Biochemist: A tyrosine stands out from a helix of our target, a DUF86 domain-containing protein from an uncultured Selenomonas species, and the starting nanobody gathers several side chains around it.

Target: MIISERDAHILQKMTQHCDEIYETLQYFGATKEEFLGNSICHGAACMEFQLVGEGIKLLSRNILGNGPEVPWNRIQEMGDFIGTQYYNADFEKIWDRIHEDIPVLREYCANLLKENNYEIIRVSPIPRK

Starting nanobody: QVQLQESGGGLVQAGGSLRLSCAASGRTFSDYAMGWFRQAPGKEREFVATVLPNGSFTVYADFVKGRFTLSRDNAKNMVYLQMNSLKPEDTAVYYCGATDRYGIPTAAEEYDYWGQGTQVTVSS

Folding the sequences together gives this model.
């Protein structure tokens, strides 16, 4: 499908936030057990997750309808929960959404960007040394 | 520069198993995310799985549904895709790819280096 420049920018940001979730987990070497117990790790990952959910709200609705395999509502609802009730967060459920849902959304966004000749923006770690 | 060579493809009956291997040479293997993609005739390359640097995370396409397991052995510069419960729709050429991108690179365009592919054929 053809997308607007505005939607392409939103998709680029959402893809970056998906990648930042996983960069955070990789930076901490996080197993599930480490994620559940490390508040710096899950705090950083949750901020990026919330931003993915905000991106869903901004996308044109036909983009959502073109990707019915993507769990849009489940991701958006978790993002909203993080943003409004973080002190009550269930990090095991958030871990499940990260591993089950985020890759599906990320793949869709990246494919749609490439179909429309937009760049998939690279996430780079802070240079070491 | 990284050079990649797939092996382990072949003919297998539905419900069977195969183990694909990808041997890497060149730069430090542990700096790369390593991915498997597949391509059936007349289709684009489709994401199967990627393992992030140092093996800390593995990401799978939704259609895998626990049937495939991706692992890496950084000491041997090897990546393995164990494929179980194979179906005729898994028939494709399977390609190993490498990228120095962090994050979860699930698009073929994100991969800089490719092997030549190995054929997997699943008969009913």
């Amino acid at each position: 499908m053809i997308i607007s420049e505005r939607d392409a920018h939103i998709l680029q940001k959402m893809t970056q936030h998906c990648d930042e979730i996983y960069e955070t987990l990789q930076y901490f070497g996080a197993t599930k057990e480490e994620f559940l117990g490390n508040s710096i790790c899950h705090g950083a990952a949750c901020m990026e997750f919330q931003l993915v959910g905000e991106g869903i709200k901004l996308l044109s609705r036909n983009i959502l309808g073109n990707g019915p395999e993507v769990p849009w509502n489940r991701i958006q609802e978790m993002g909203d929960f993080i943003g409004t009730q973080y002190y009550n967060a269930d990090f095991e459920k958030i871990w499940d959404r990260i591993h089950e849902d985020i890759p599906v959304l990320r793949e869709y966004c990246a494919n749609l960007l490439k179909e429309n000749n937009y760049e998939i923006i690279r996430v780079s770690p802070i240079p070491r040394k | 520069q990284v050079q990649l060579q797939e092996s382990g493809g072949g003919l297998v009956q539905a419900g069977g198993s195969l183990r694909l291997s990808c041997a890497a040479s060149g730069r430090t293997f542990s700096d790369y995310a390593m991915g498997w993609f597949r391509q059936a005739p007349g289709k684009e390359r489709e994401f199967v799985a990627t393992v992030l640097p140092n093996g800390s995370f593995t990401v799978y396409a939704d259609f895998v549904k626990g049937r495939f397991t991706l692992s890496r052995d950084n000491a041997k510069n090897m990546v393995y895709l164990q494929m179980n419960s194979l179906k005729p729709e898994d028939t494709a050429v399977y390609y190993c790819g490498a990228t120095d991108r962090y994050g979860i690179p699930t698009a073929a365009e994100e991969y800089d280096y490719w092997g030549q592919g190995t054929q997997v054929t699943v008969s009913s």

Structural biologist: That is target Y22, numbering each chain sequentially rather than by an antibody scheme. All structures and outcomes here are computed predictions, and real binding may differ.

Biochemist: The first trial is P53R+G103P. Binder P53 in CDR2 grazes target Q26, and G103 in CDR3 grazes target D19 and E23. Should I prioritize this pair?

Structural biologist: Yes, predicted binding rises, so it becomes the incumbent, the design that further changes build on. The pose shifts. R53 forms a salt bridge with target E23 and a backbone hydrogen bond to Q26, while the new proline rests against target D19, Y22 and E23. Charge pairing and a stiffer loop could both help.

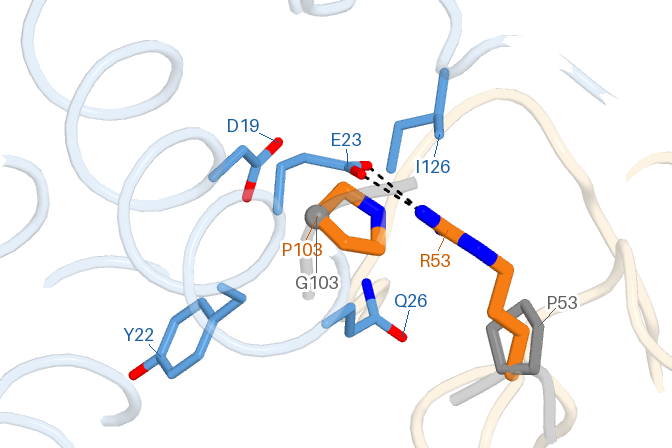
P53R+G103P near target D19, Y22, E23 and Q26, with old side chains gray, new ones orange and target residues blue. Only one of the repeated predictions is pictured each time, with dashes for its possible hydrogen bonds; the discussion ignores those that don't recur across predictions.

Biochemist: Binder R53 now holds that salt bridge, and T106 in CDR3 leans on target E107. How would you categorise R53L+T106I?

Structural biologist: Strongly affinity-reducing, as predicted. No reliable pose emerges. Leucine cannot pair with target E23, but either change could be responsible.

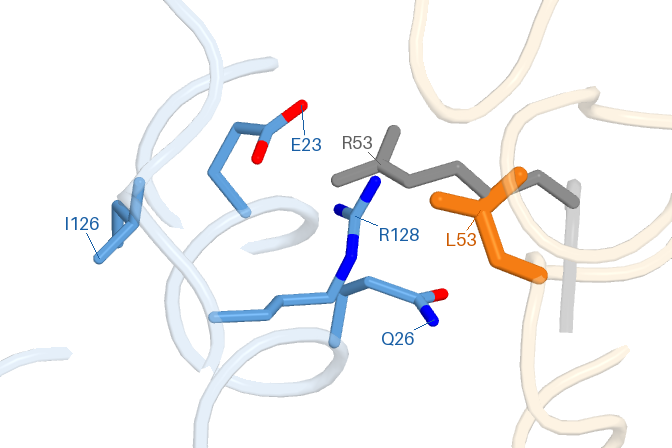
R53L near target E23 and Q26.

Biochemist: Binder Y102 in CDR3 touches target I120 and R122, and hydrogen-bonds to the I120 backbone. Is Y102K likely to reinforce the interaction?

Structural biologist: No, it is expected to undermine it badly. The nanobody cannot be placed with confidence. Perhaps the ring is missed, or lysine is repelled by target R106 and R122.

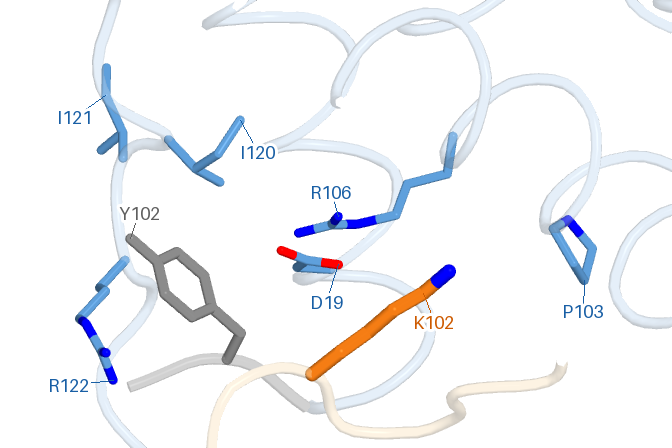
Y102K near target R106, I120 and R122.

Biochemist: Binder P103 lies against target D19, Y22 and E23. Does binding go down with P103M?

Structural biologist: Yes, predicted binding drops sharply. The pose is uncertain, so I can only infer that a long, flexible methionine fails to replace proline's compact shape and backbone restraint.

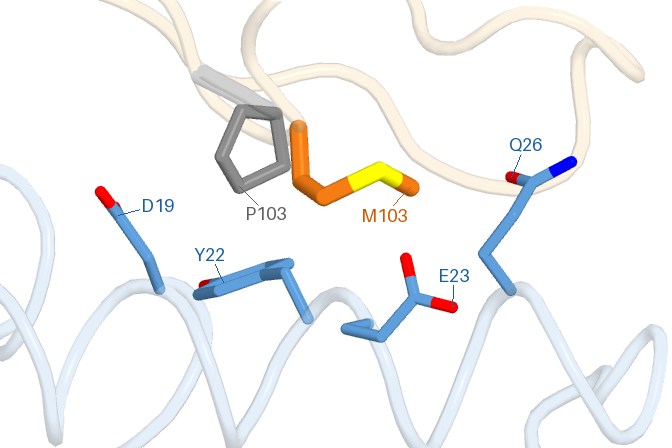
Binder P103M near target D19, Y22 and E23.

Biochemist: R53Q replaces the arginine contacting target E23 and Q26. Is it a downgrade from the incumbent?

Structural biologist: Yes, a large predicted downgrade. Glutamine hydrogen-bonds to target Q26, and binder N54 joins in, but the E23 salt bridge is gone. Neutral hydrogen bonds apparently cannot make up for the charge pair.

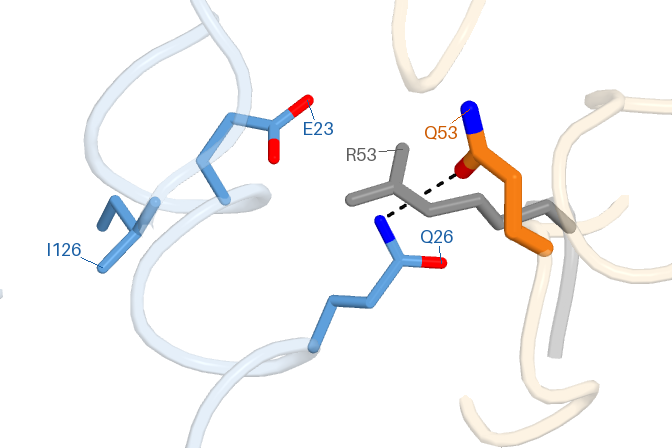
R53Q near target E23 and Q26.

Biochemist: Should I prioritize T106D, at the threonine touching target E107?

Structural biologist: No, modelled binding falls steeply. There is no dependable pose to inspect, though an aspartate beside that glutamate would plausibly be repelled.

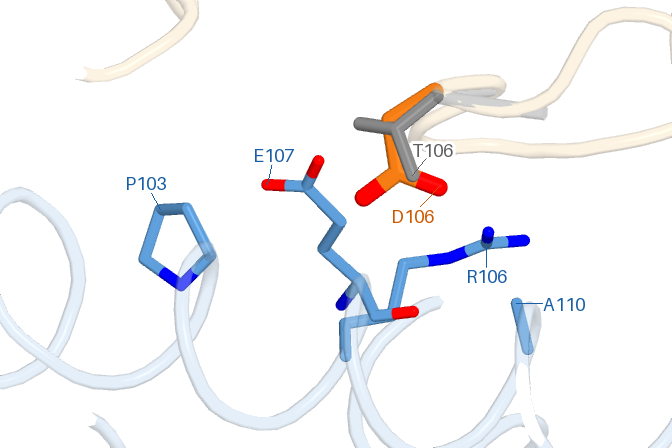
T106D laid onto the earlier design's pose, near target R106 and E107.

Biochemist: Y102H changes the ring lying against target I120 and R122. Which category is that?

Structural biologist: Affinity-enhancing in the prediction, and it joins the incumbent. Histidine still touches target I120 and hydrogen-bonds to the backbones of both I120 and I121. Binder R101 gains a backbone-to-backbone bond with target V123, and binder N54 engages target Q26. The smaller ring may let CDR3 sit closer to the target's loop.

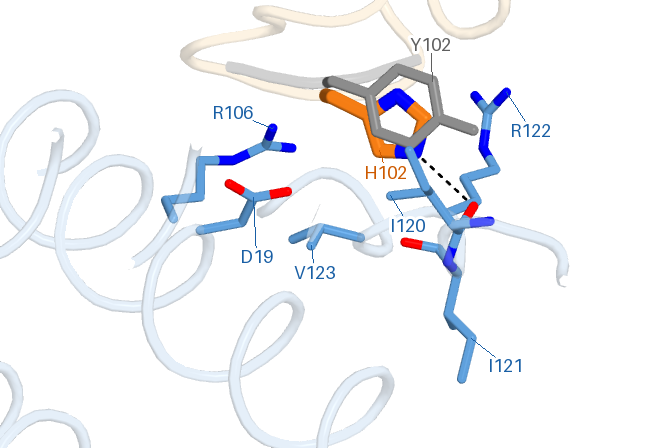
Y102H near target I120, I121, R122 and V123.

Biochemist: R53S+P103T replaces both the arginine paired with target E23 and the proline against target D19, Y22 and E23. Is the interaction likely to be reinforced?

Structural biologist: No, it is predicted to be severely weakened, with no trustworthy pose. Losing a salt bridge and a loop restraint together could explain that, though their shares are unknown.

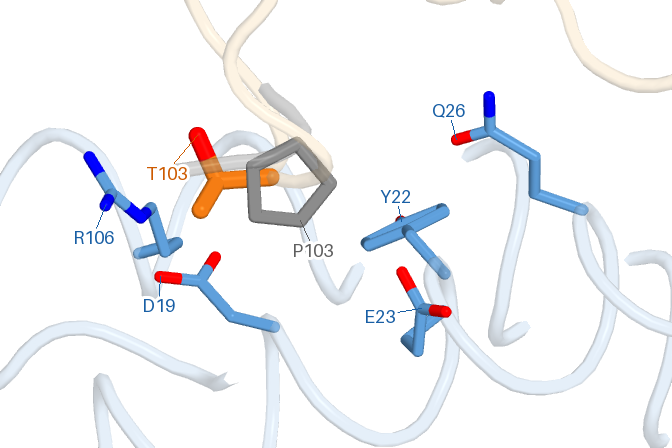
Binder P103T near target D19, Y22 and E23.

Biochemist: In CDR3, R101 touches target R122 despite their like charges and bonds to the V123 backbone, while I104 contacts target Y22 and R106. Does binding go down with R101I+I104M?

Structural biologist: Yes, computed binding goes down. Isoleucine stays against target R122 without the V123 bond, and methionine keeps target Y22 but loses R106. Binder H102 also loses its bond to target I121. The loop seems to fit less well, but I cannot single out either change.

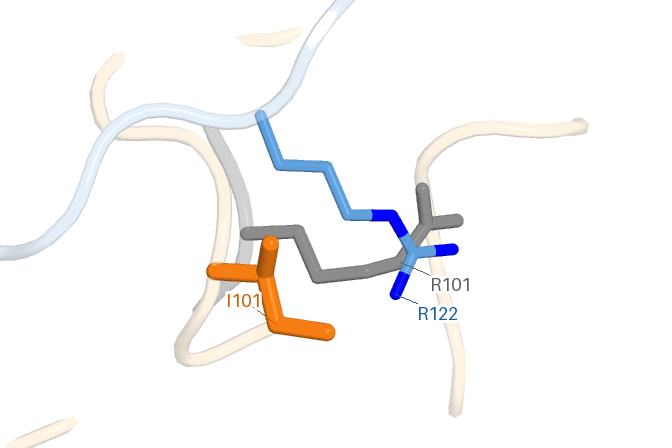
R101I beside target R122.

Biochemist: T106R puts a positive charge where threonine meets target E107. Should we consider it a downgrade?

Structural biologist: Yes, a large one by prediction. The arginine does form a salt bridge with target E107, but the pose shifts: binder F47 in the framework leaves target E107, and binder F57 leaves target P103. Since both charges fare badly here, threonine's size and shape may be what matters.

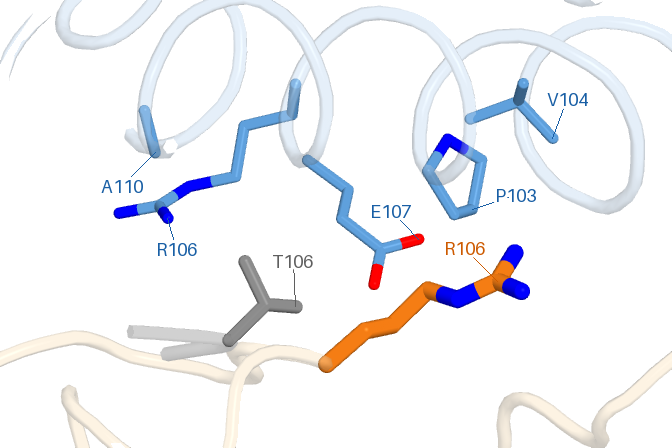
T106R near target P103, R106 and E107.

Biochemist: In CDR3, P105 only brushes target R106. Binder E110 forms a salt bridge with that arginine and touches target I120, but lies near the like-charged target D19. Should I prioritize P105W+E110V?

Structural biologist: No, expected binding falls a long way, and no convincing pose appears. Valine cannot keep the salt bridge, and tryptophan may distort the loop. Either might be enough.

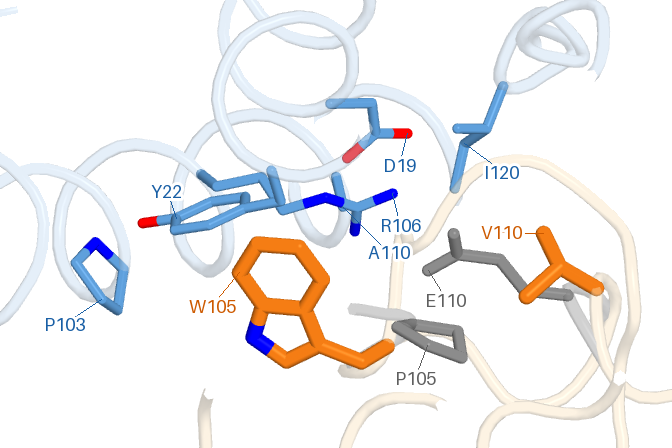
P105W+E110V laid onto the earlier design's pose, near target D19, R106 and I120.

Biochemist: Binder A107 in CDR3 hardly reaches target I120. How would you categorise A107L?

Structural biologist: Affinity-enhancing, as modelled, and it is carried forward. Leucine nestles among target A110, N111, K114 and I120. Binder F47 and T106 lose touch with target E107, and binder P103 with target E23, but filling that partly nonpolar patch probably outweighs the losses.

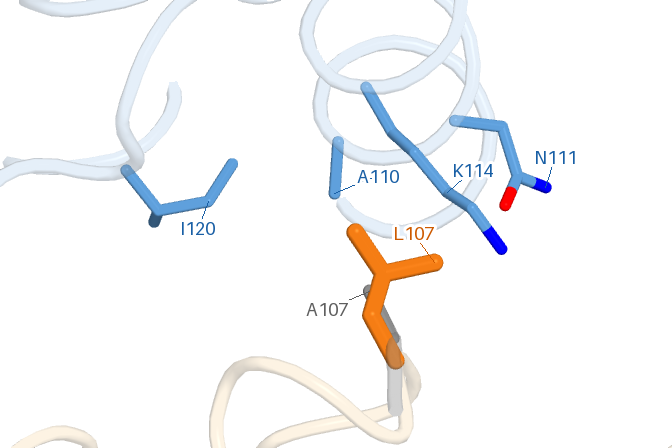
A107L near target A110, N111, K114 and I120.

Biochemist: Binder L52 in CDR2 sits against target Y22 and Q26. Is L52P likely to reinforce the interaction?

Structural biologist: No, the predicted interaction is much weaker. Proline keeps target Q26 but loses Y22, and binder F57, P103 and I104 also shed contacts. Its shorter reach and constrained backbone may unsettle the packing around the tyrosine.

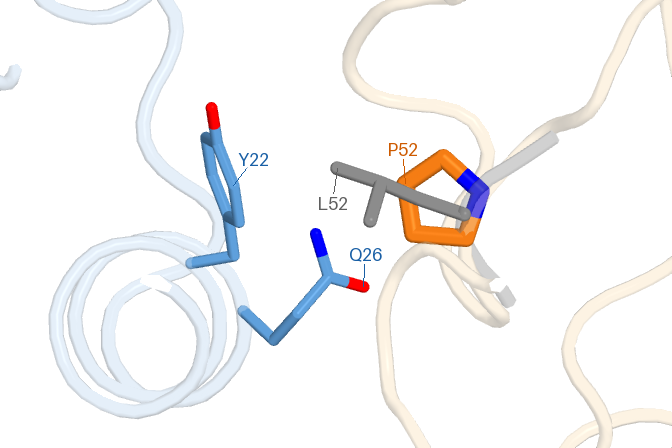
L52P near target Y22 and Q26.

Biochemist: Binder R101 still touches target R122 and bonds to V123. Does binding go down with R101I alone?

Structural biologist: No, predicted binding stays about level, and the incumbent keeps its arginine. Isoleucine preserves both contacts, although binder P103 loses target Y22. A backbone bond needs no particular side chain, which may explain the tolerance. This casts suspicion on I104M in the earlier pair, though the incumbent differs.

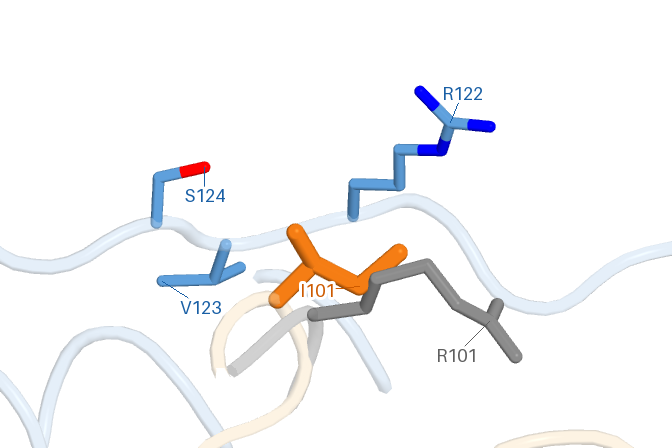
R101I near target R122, V123 and S124.

Biochemist: Binder R53 pairs with target E23 and touches Q26 and now P125. Is R53S by itself a downgrade?

Structural biologist: Yes, a predicted downgrade. Serine hydrogen-bonds to target Q26, but the salt bridge disappears, binder N54 lets go of Q26, and binder L52 leaves target Y22. As with glutamine, the missing charge is a likely cause.

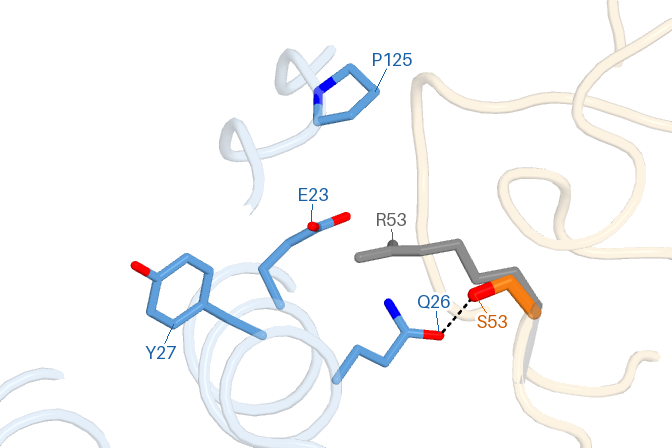
R53S near target E23, Q26 and P125.

Biochemist: Binder F57 in CDR2 covers target Y22, H99 and P103, while the binder's own P103 meets target D19, Y22 and V123. Should I prioritize F57L+P103L?

Structural biologist: No, computed binding falls heavily, and the pose is unresolved. Losing the proline may suffice, judging by P103M, so the effect of removing the aromatic ring remains unknown.

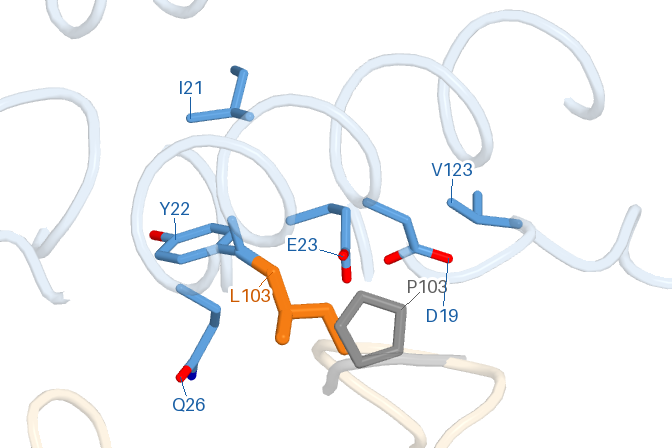
Binder P103L near target D19, Y22 and V123.

Biochemist: In the incumbent, H102 simply rests on target I120. Which category does H102K fall into?

Structural biologist: Strongly affinity-reducing, by prediction. Lysine loses target I120 and ends up near target R106, while several CDR2 contacts lapse. Repulsion and the loss of a ring would fit both this result and Y102K.

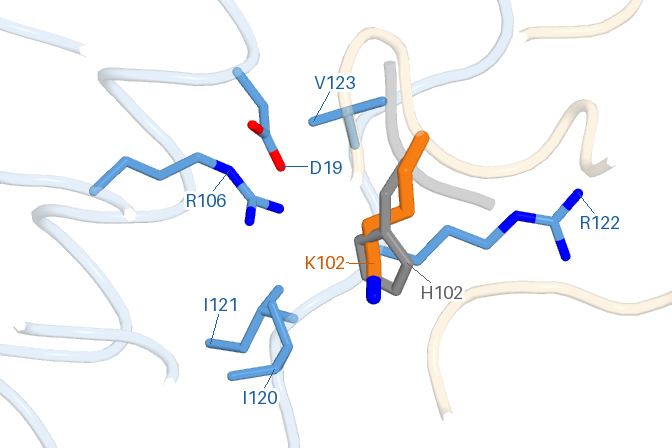
H102K near target R106, I120 and R122.

Biochemist: Binder P105 makes only glancing contact with target R106. Is P105L likely to reinforce the interaction?

Structural biologist: No, it is expected to weaken it greatly, leaving no credible pose. So slight a contact does not explain that; the proline may hold CDR3 in shape.

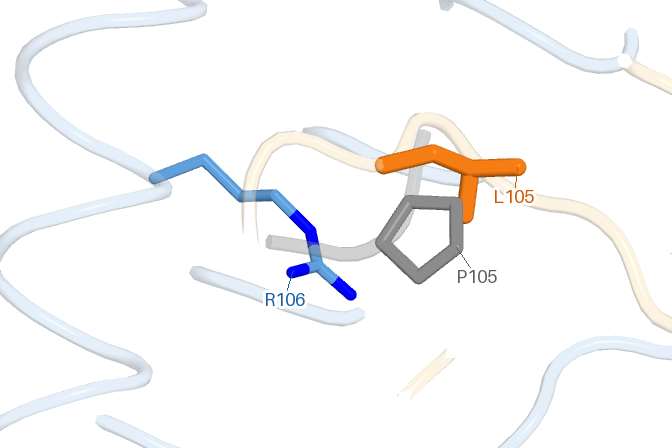
P105L beside target R106.

Biochemist: Which design comes out best overall?

Structural biologist: The one carrying P53R+Y102H+G103P+A107L. It is predicted to bind far better than the start, and its interface is modelled with confidence.

Final nanobody: QVQLQESGGGLVQAGGSLRLSCAASGRTFSDYAMGWFRQAPGKEREFVATVLRNGSFTVYADFVKGRFTLSRDNAKNMVYLQMNSLKPEDTAVYYCGATDRHPIPTLAEEYDYWGQGTQVTVSS

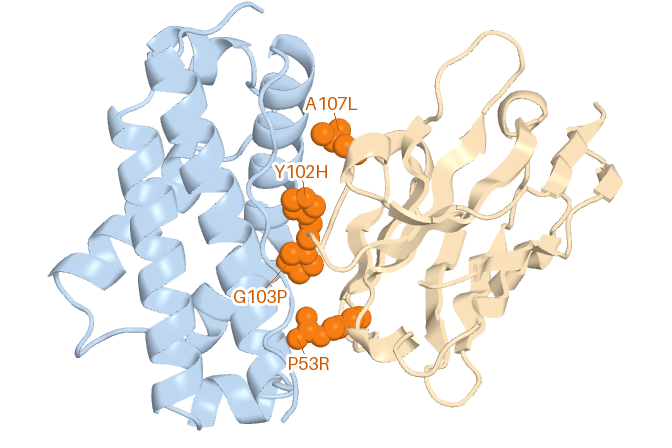
The whole final complex, with the target pale blue, the binder pale orange and side chains that differ from the start as orange spheres.

Biochemist: What does this target want from a binder?

Structural biologist: The predictions favor nonpolar packing around target Y22, supplied by binder L52, F57, P103 and I104. Single changes support the leucine and proline, while the evidence for F57 and I104 is less direct. Beside that cluster, they favor arginine at binder position 53 to pair with target E23. Toward target I120, they favor a small polar ring, histidine, at binder position 102 and a leucine at 107 that also reaches the neighbouring helix. Binder D100, E109 and E110 pair with target R122, K114 and R106 respectively, though none is tested alone. Binder position 101 seems to work through its backbone and accepts isoleucine.

In the binder, the predictions argue against neutral replacements at 53, lysine at 102, proline at 52, aspartate or arginine at 106, and giving up the prolines at 103 and 105. They favor added contacts that leave the packing around the tyrosine and the likely shape of CDR3 largely intact.